User: Which surface of this target, a GNAT family acetyltransferase from Lactobacillaceae, is the nanobody to cover?

Target: MTKSITIRPCRKSENFSEISKLYLKTWKSAYKNLLPQNLLTQLNEHTWSPQKRWQNTLIAENDLKIIGVCSFGPSRSDMFSNYGEVYSIYIDPENQHIGAGSQLLKQALNDLRQHGYHSVFLWVLYNNMPAICFYKK

Starting nanobody: QVKLEESGGGLVQAGGSLRLSCAASGRTSNILSMGWFRQTPGKERELVAAIYVSSGRTHYADSVKGRFTISRDNAKSTVYLQMNSLKPEDTAVYYCAAYDYSELRFYWGPGTQVTVSS

This is the structural model for those sequences.
Amino acid sequence: MTKSITIRPCRKSENFSEISKLYLKTWKSAYKNLLPQNLLTQLNEHTWSPQKRWQNTLIAENDLKIIGVCSFGPSRSDMFSNYGEVYSIYIDPENQHIGAGSQLLKQALNDLRQHGYHSVFLWVLYNNMPAICFYKK
Amino acid sequence: QVKLEESGGGLVQAGGSLRLSCAASGRTSNILSMGWFRQTPGKERELVAAIYVSSGRTHYADSVKGRFTISRDNAKSTVYLQMNSLKPEDTAVYYCAAYDYSELRFYWGPGTQVTVSS
Repeated sequence: MTKSITIRPCRKSENFSEISKLYLKTWKSAYKNLLPQNLLTQLNEHTWSPQKRWQNTLIAENDLKIIGVCSFGPSRSDMFSNYGEVYSIYIDPENQHIGAGSQLLKQALNDLRQHGYHSVFLWVLYNNMPAICFYKK
Repeated sequence: QVKLEESGGGLVQAGGSLRLSCAASGRTSNILSMGWFRQTPGKERELVAAIYVSSGRTHYADSVKGRFTISRDNAKSTVYLQMNSLKPEDTAVYYCAAYDYSELRFYWGPGTQVTVSS
């Protein structure tokens, strides 16, 4: 039977190899038509270090498998110094359209608000173009 | 780790042209894309043009297509924005941005004012 998506904080002892593979799979899927193949083949499980940001990471699970990951925290930009930022949201390409991205984003925004960030931004690809989304409240 | 420095802004009459430059320095090896955003008071910062470093693929906002051209010096981490047929609506602070794919973050320049008078 269909199990619901579980959104939870990342653990210090998380399977970071699984998370790194999710980053890699998601990146290759998202950029396959935007970047040259030689750059895509240079990406590997060591390109990102998700273990270094585990305290600011939410996990989406379905059937005890990690299907999505969201990292967030204070703005890393001086010009948005009082903002929160959603650094990334990655959803397993094979598990899209079941609401994991929306649930991760909703929880990340709630966590940021509870830490005093009432204005938040995130970067997205929209029609193969970089865009900024702003959230206020 | 990445520093961006814009130049080339200023005051110009409608119909005129300006060329913006952005030099990137520091740890630039993981820059995926560079581009230009602009912001007017009271509005959100918006993308103007972007270029993917390795492929050279470009993207433009609809409002500037056919008038603005983004390009990159492959030997140096420098991007240019050629702005032709300028309109008063193009008046804004223009920011250079660079996206680092390993840190998953943007770096920003301090911005340069472009003012287009009627």

Advisor: A patch of helices, strands and loops that mixes aromatic, aliphatic and polar side chains. All structures and binding changes here come from computation, not measurement. Numbering is sequential along each chain, with no antibody scheme.

User: What does L104E do in the first round?

Advisor: L104 sits in CDR3 and has no reliable contacts, because the starting nanobody cannot be placed with confidence. The mutation brings a large predicted gain, and this variant becomes the parent sequence. E104 lies against target W48 and Y90, forms a salt bridge with R53, hydrogen-bonds to S88 and Y90, and makes a backbone hydrogen bond to R76. Its carboxylate probably anchors the loop through polar partners that leucine cannot use.

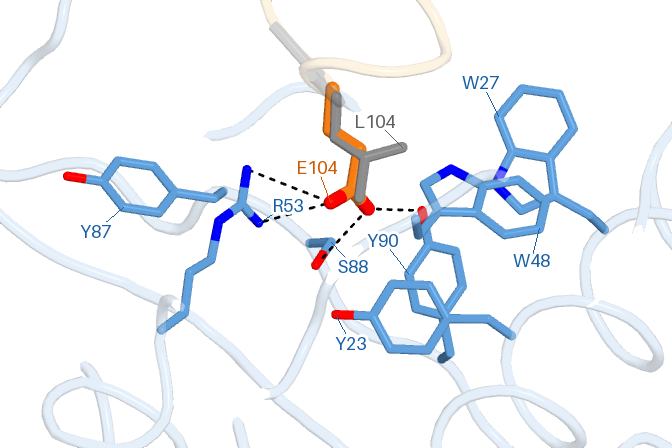
L104E among target W48, R53, S88 and Y90, with the old side chain gray, the new one orange and target residues blue. Throughout, dashed lines are the polar contacts of just the one model drawn; the text goes by what most predictions agree on, which may be fewer bonds.

User: And Y101T?

Advisor: Y101, in CDR3, rests on target W27, L43 and T47, with a backbone hydrogen bond to W48. The variant is predicted to bind much more weakly and is dropped. It has no dependable pose, suggesting that threonine is too short for this largely hydrophobic patch.

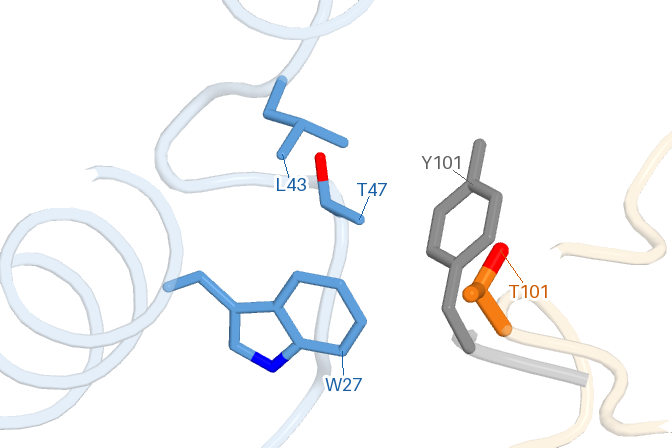
Y101T laid onto the parent's pose, beside target W27, L43 and T47.

User: What about R105A?

Advisor: R105, in CDR3, lies along target R76 and hydrogen-bonds to its backbone. The result is a predicted loss, so arginine stays. Alanine only grazes R76, and binder W108 leaves target I132. The long polar side chain likely helps secure the loop.

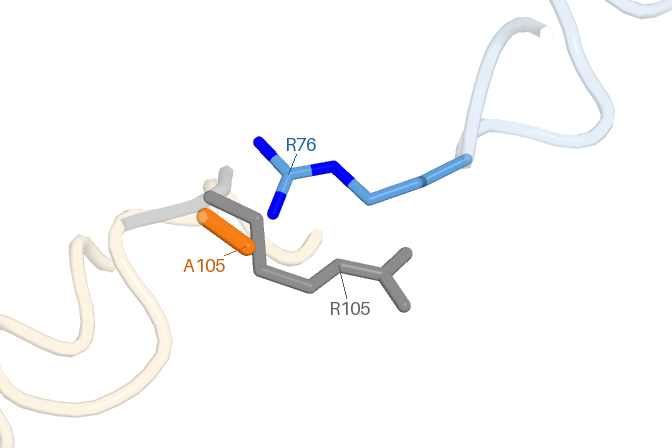
R105A beside target R76.

User: How does N30S+D100E+E104L fare?

Advisor: N30 in CDR1 and D100 in CDR3 have no lasting contacts, while E104 holds its polar network. Weaker binding is predicted, and the parent sequence stands. S30 and E100 remain unengaged. L104 touches target Y23, W48 and Y90 but lacks the salt bridge and side-chain hydrogen bonds, and binder E103 loses its bond to target R53. The first round points to E104L as the cause, though this one doesn't isolate it.

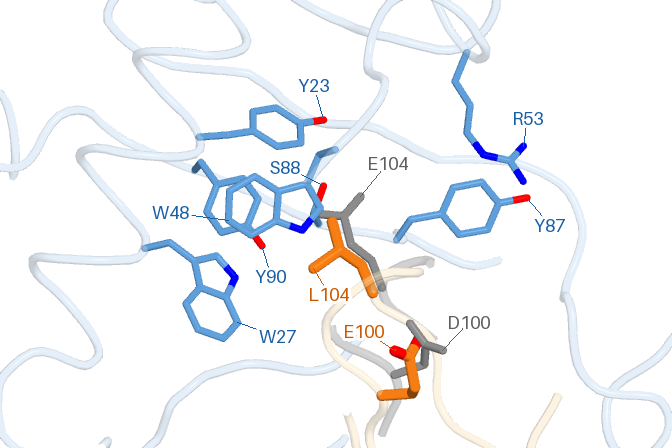
E104L and D100E, with target Y23, W48, R53 and Y90.

User: What happens with E103I?

Advisor: E103, in CDR3, makes backbone hydrogen bonds to target R53 and R76. A predicted loss leaves glutamate in place. Isoleucine keeps both bonds, so local contacts don't explain it. Elsewhere, binder F37 and W108 leave target I132, and W108 replaces binder Y99 on target W123, perhaps reflecting a shifted fit.

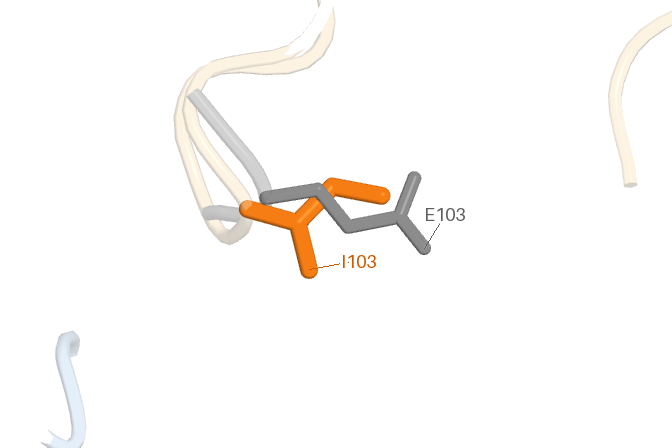
E103I, with no target residue near enough to draw.

User: And Y101M?

Advisor: The tyrosine touches target W27, L43 and T47. With methionine, the nanobody is predicted to bind more tightly, and Y101M joins the parent sequence. M101 gives up T47 but retains W27, L43 and the backbone bond to W48. A flexible hydrophobic chain may fit better than the ring while offering the reach that threonine lacks.

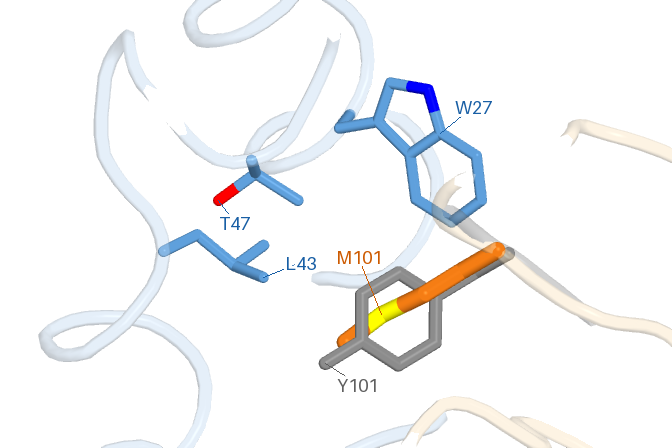
Y101M beside target W27, L43 and T47.

User: What comes of S54Y+S55I+H59Q in CDR2?

Advisor: Both serines touch target P36, and S55 hydrogen-bonds to the L34 backbone. H59 contacts target N128 and M129. This is a predicted loss, and none is kept. Y54 and I55 spread onto target L35 and its neighbors, and Q59 preserves a hydrogen bond to the N128 backbone. However, binder M101 loses target L43 and W48, so extra bulk in CDR2 may unseat CDR3.

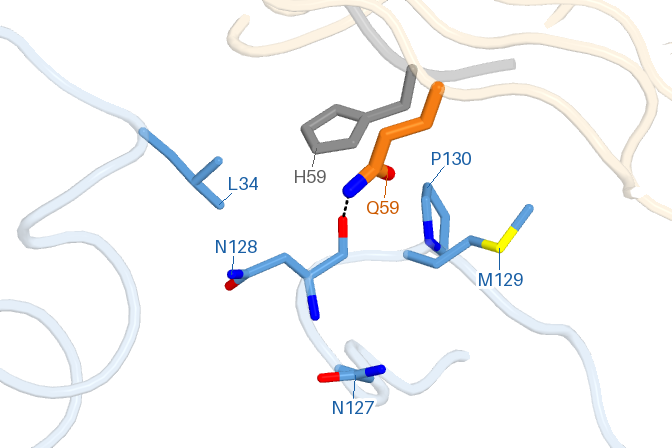
H59Q near target N127, N128 and M129.

User: How about T58W+S102V?

Advisor: T58 in CDR2 has no consistent contact, and S102 in CDR3 just brushes target T47 and W48. The pair gives a predicted gain, and both carry forward. Neither new residue adds contacts, leaving the reason unclear. The effect may be indirect: binder Y52 gains target L35, M129 and a hydrogen bond to the N128 backbone, although binder L47 and A50 leave target P130.

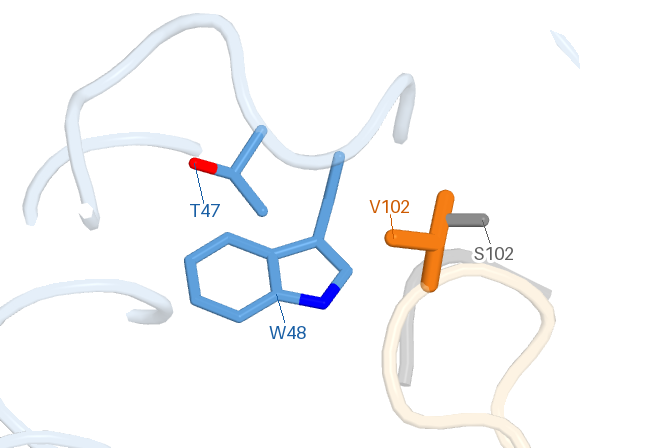
S102V beside target T47 and W48.

User: What does E104D+F106W do?

Advisor: E104 has its network around target R53, and F106, also in CDR3, sits on target W123 and P130. Predicted binding falls sharply, so both are discarded. W106 keeps the same partners, whereas D104 retains only hydrogen bonds to target R76 and Y90. Aspartate, one carbon shorter, probably cannot reach R53 and S88, though the tryptophan may also contribute.

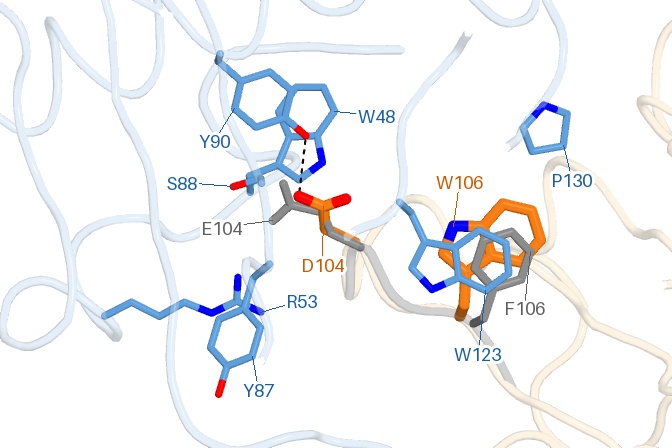
E104D and F106W, with target R53, S88, Y90, W123 and P130.

User: And S33I+M101W+V102Y?

Advisor: S33 in CDR1 skims target P130, M101 rests on target W27 and L43, and V102 grazes target T47 and W48. This variant is predicted to bind more weakly and is set aside. I33 reaches target W123, Y102 adds nothing, and W101 covers more surface but loses the backbone bond to target W48. Binder Y52 and S55 also shed contacts, possibly because the larger residues crowd the interface.

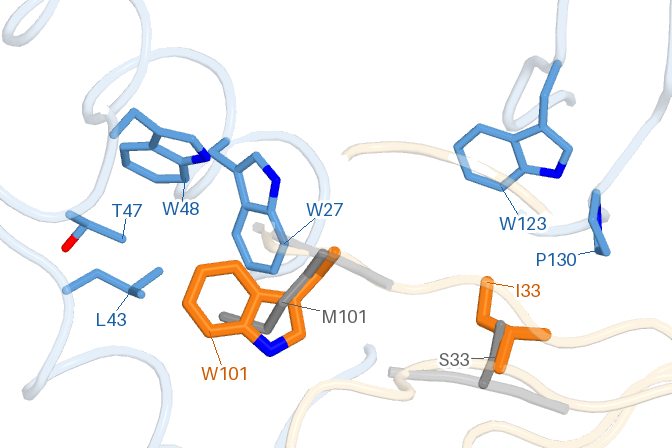
M101W and S33I, with target W27, L43, W48 and W123.

User: What about E104Q alone?

Advisor: Glutamate pairs with target R53 and hydrogen-bonds to S88 and Y90. Replacing it brings a predicted loss, so E104 stays. Glutamine keeps the contacts with target W48, R76 and Y90, but loses R53 and S88. Since the two side chains are nearly the same size, the charge appears to matter.

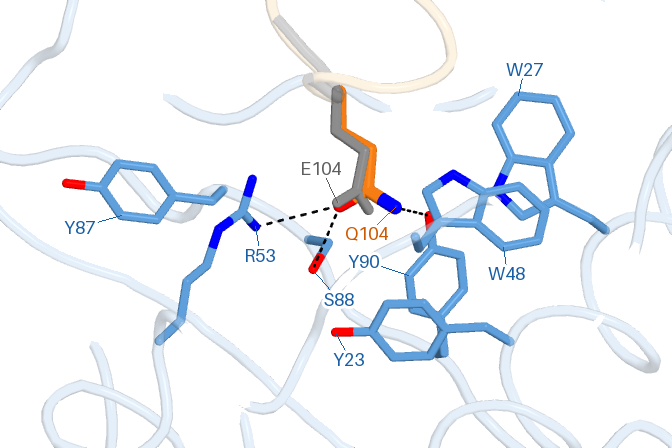
E104Q among target W48, R53, S88 and Y90.

User: How does Y52I+H59L+R105W turn out?

Advisor: Y52 in CDR2 contacts target Y31, L34, L35, M129 and the N128 backbone. H59 touches target M129, and R105 bonds to target R76. The prediction is weaker binding, leaving the parent sequence unchanged. I52 keeps only M129, and W105 touches R76 without the hydrogen bond. Those losses likely outweigh L59's new contacts with target Y126 and N127.

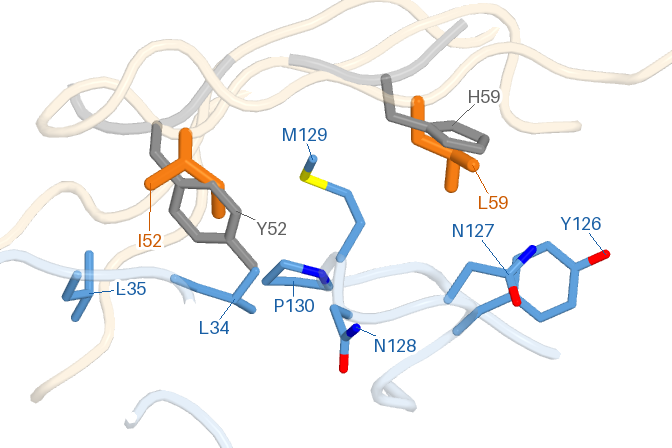
Y52I and H59L, with target L34, L35, Y126, N127 and M129.

User: And V53L?

Advisor: V53, in CDR2, makes no persistent contact. Predicted binding is about the same, so the parent sequence keeps valine. Leucine doesn't engage the target either, which probably explains the tolerance.

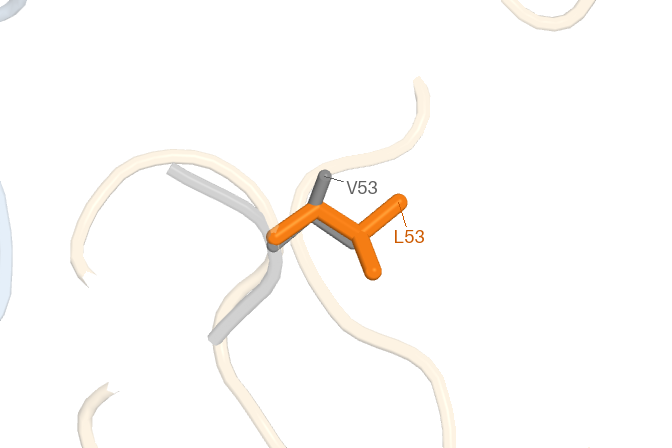
V53L, with no target residue close enough to show.

User: What happens with N30S+V53L+Y99F?

Advisor: N30 and V53 have no regular partners, and Y99 in CDR3 only brushes target W27. The combination is predicted to bind more tightly and becomes the parent sequence. S30 and L53 stay unengaged, while F99 settles against target W123 and P130. Removing the hydroxyl plausibly suits that nonpolar surface, though Y99F is not tested alone.

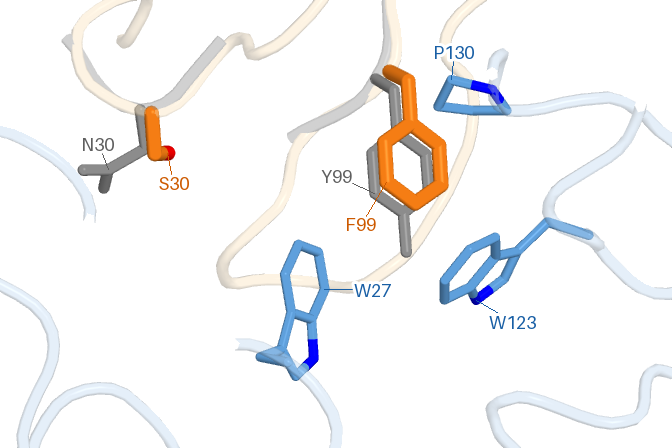
Y99F and N30S, with target W27, W123 and P130.

User: What about S33D+E103K?

Advisor: S33 lightly touches target M129 and P130, and E103 makes backbone bonds to target R53 and R76. A large predicted loss follows, and neither is kept. D33 has no stable contact, and K103 loses both bonds. Lysine may be repelled by those arginines, and aspartate may suit its nonpolar surroundings poorly, but their effects can't be separated.

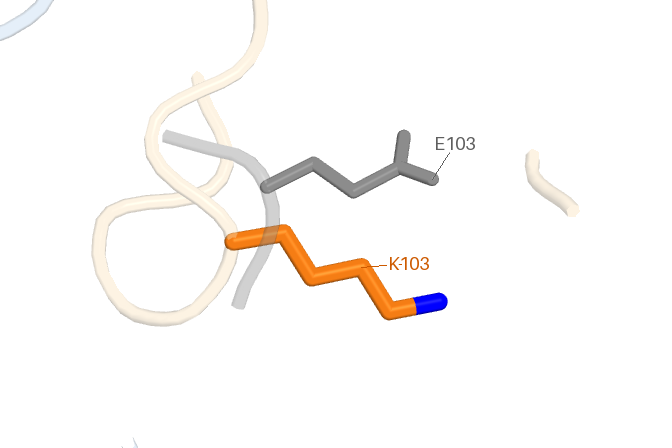
E103K, with no target residue within drawing range.

User: Which design comes out best overall?

Advisor: The one carrying N30S+V53L+T58W+Y99F+Y101M+S102V+L104E. It has a confidently modelled interface and is predicted to bind far more tightly than the start.

Final nanobody: QVKLEESGGGLVQAGGSLRLSCAASGRTSSILSMGWFRQTPGKERELVAAIYLSSGRWHYADSVKGRFTISRDNAKSTVYLQMNSLKPEDTAVYYCAAFDMVEERFYWGPGTQVTVSS

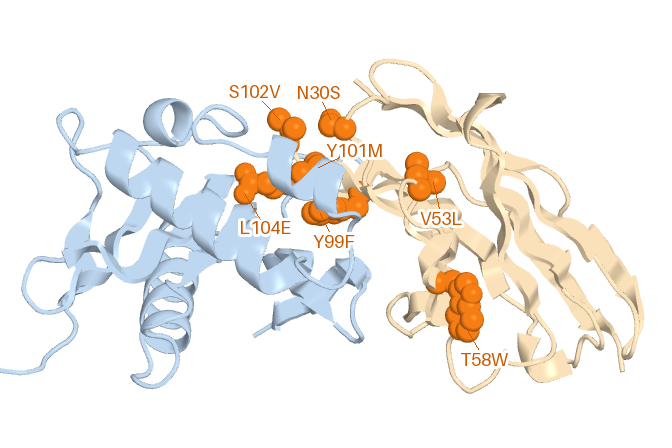
The final complex, with the target pale blue, the binder pale orange and the mutated side chains as orange spheres.

User: So what does this target want from a binder?

Advisor: Above all, the predictions favor glutamate at binder position 104, with the length and charge to engage target R53, S88 and Y90. Around it, they favor a flexible hydrophobic methionine at 101 against target W27 and L43, glutamate at 103, and arginine at 105 to bond with the backbone of target R76.

With evidence only from combined mutations, they also favor phenylalanines at 99 and 106 against target W123 and P130, tyrosine at 52 spanning target L35 and M129, and small serines at 54 and 55 beside target P36.

The changes to avoid, on these predictions, are shortening or neutralizing 104, putting small residues at 101 or 105, swapping 103 for isoleucine or probably lysine, and adding several bulky side chains at the interface together.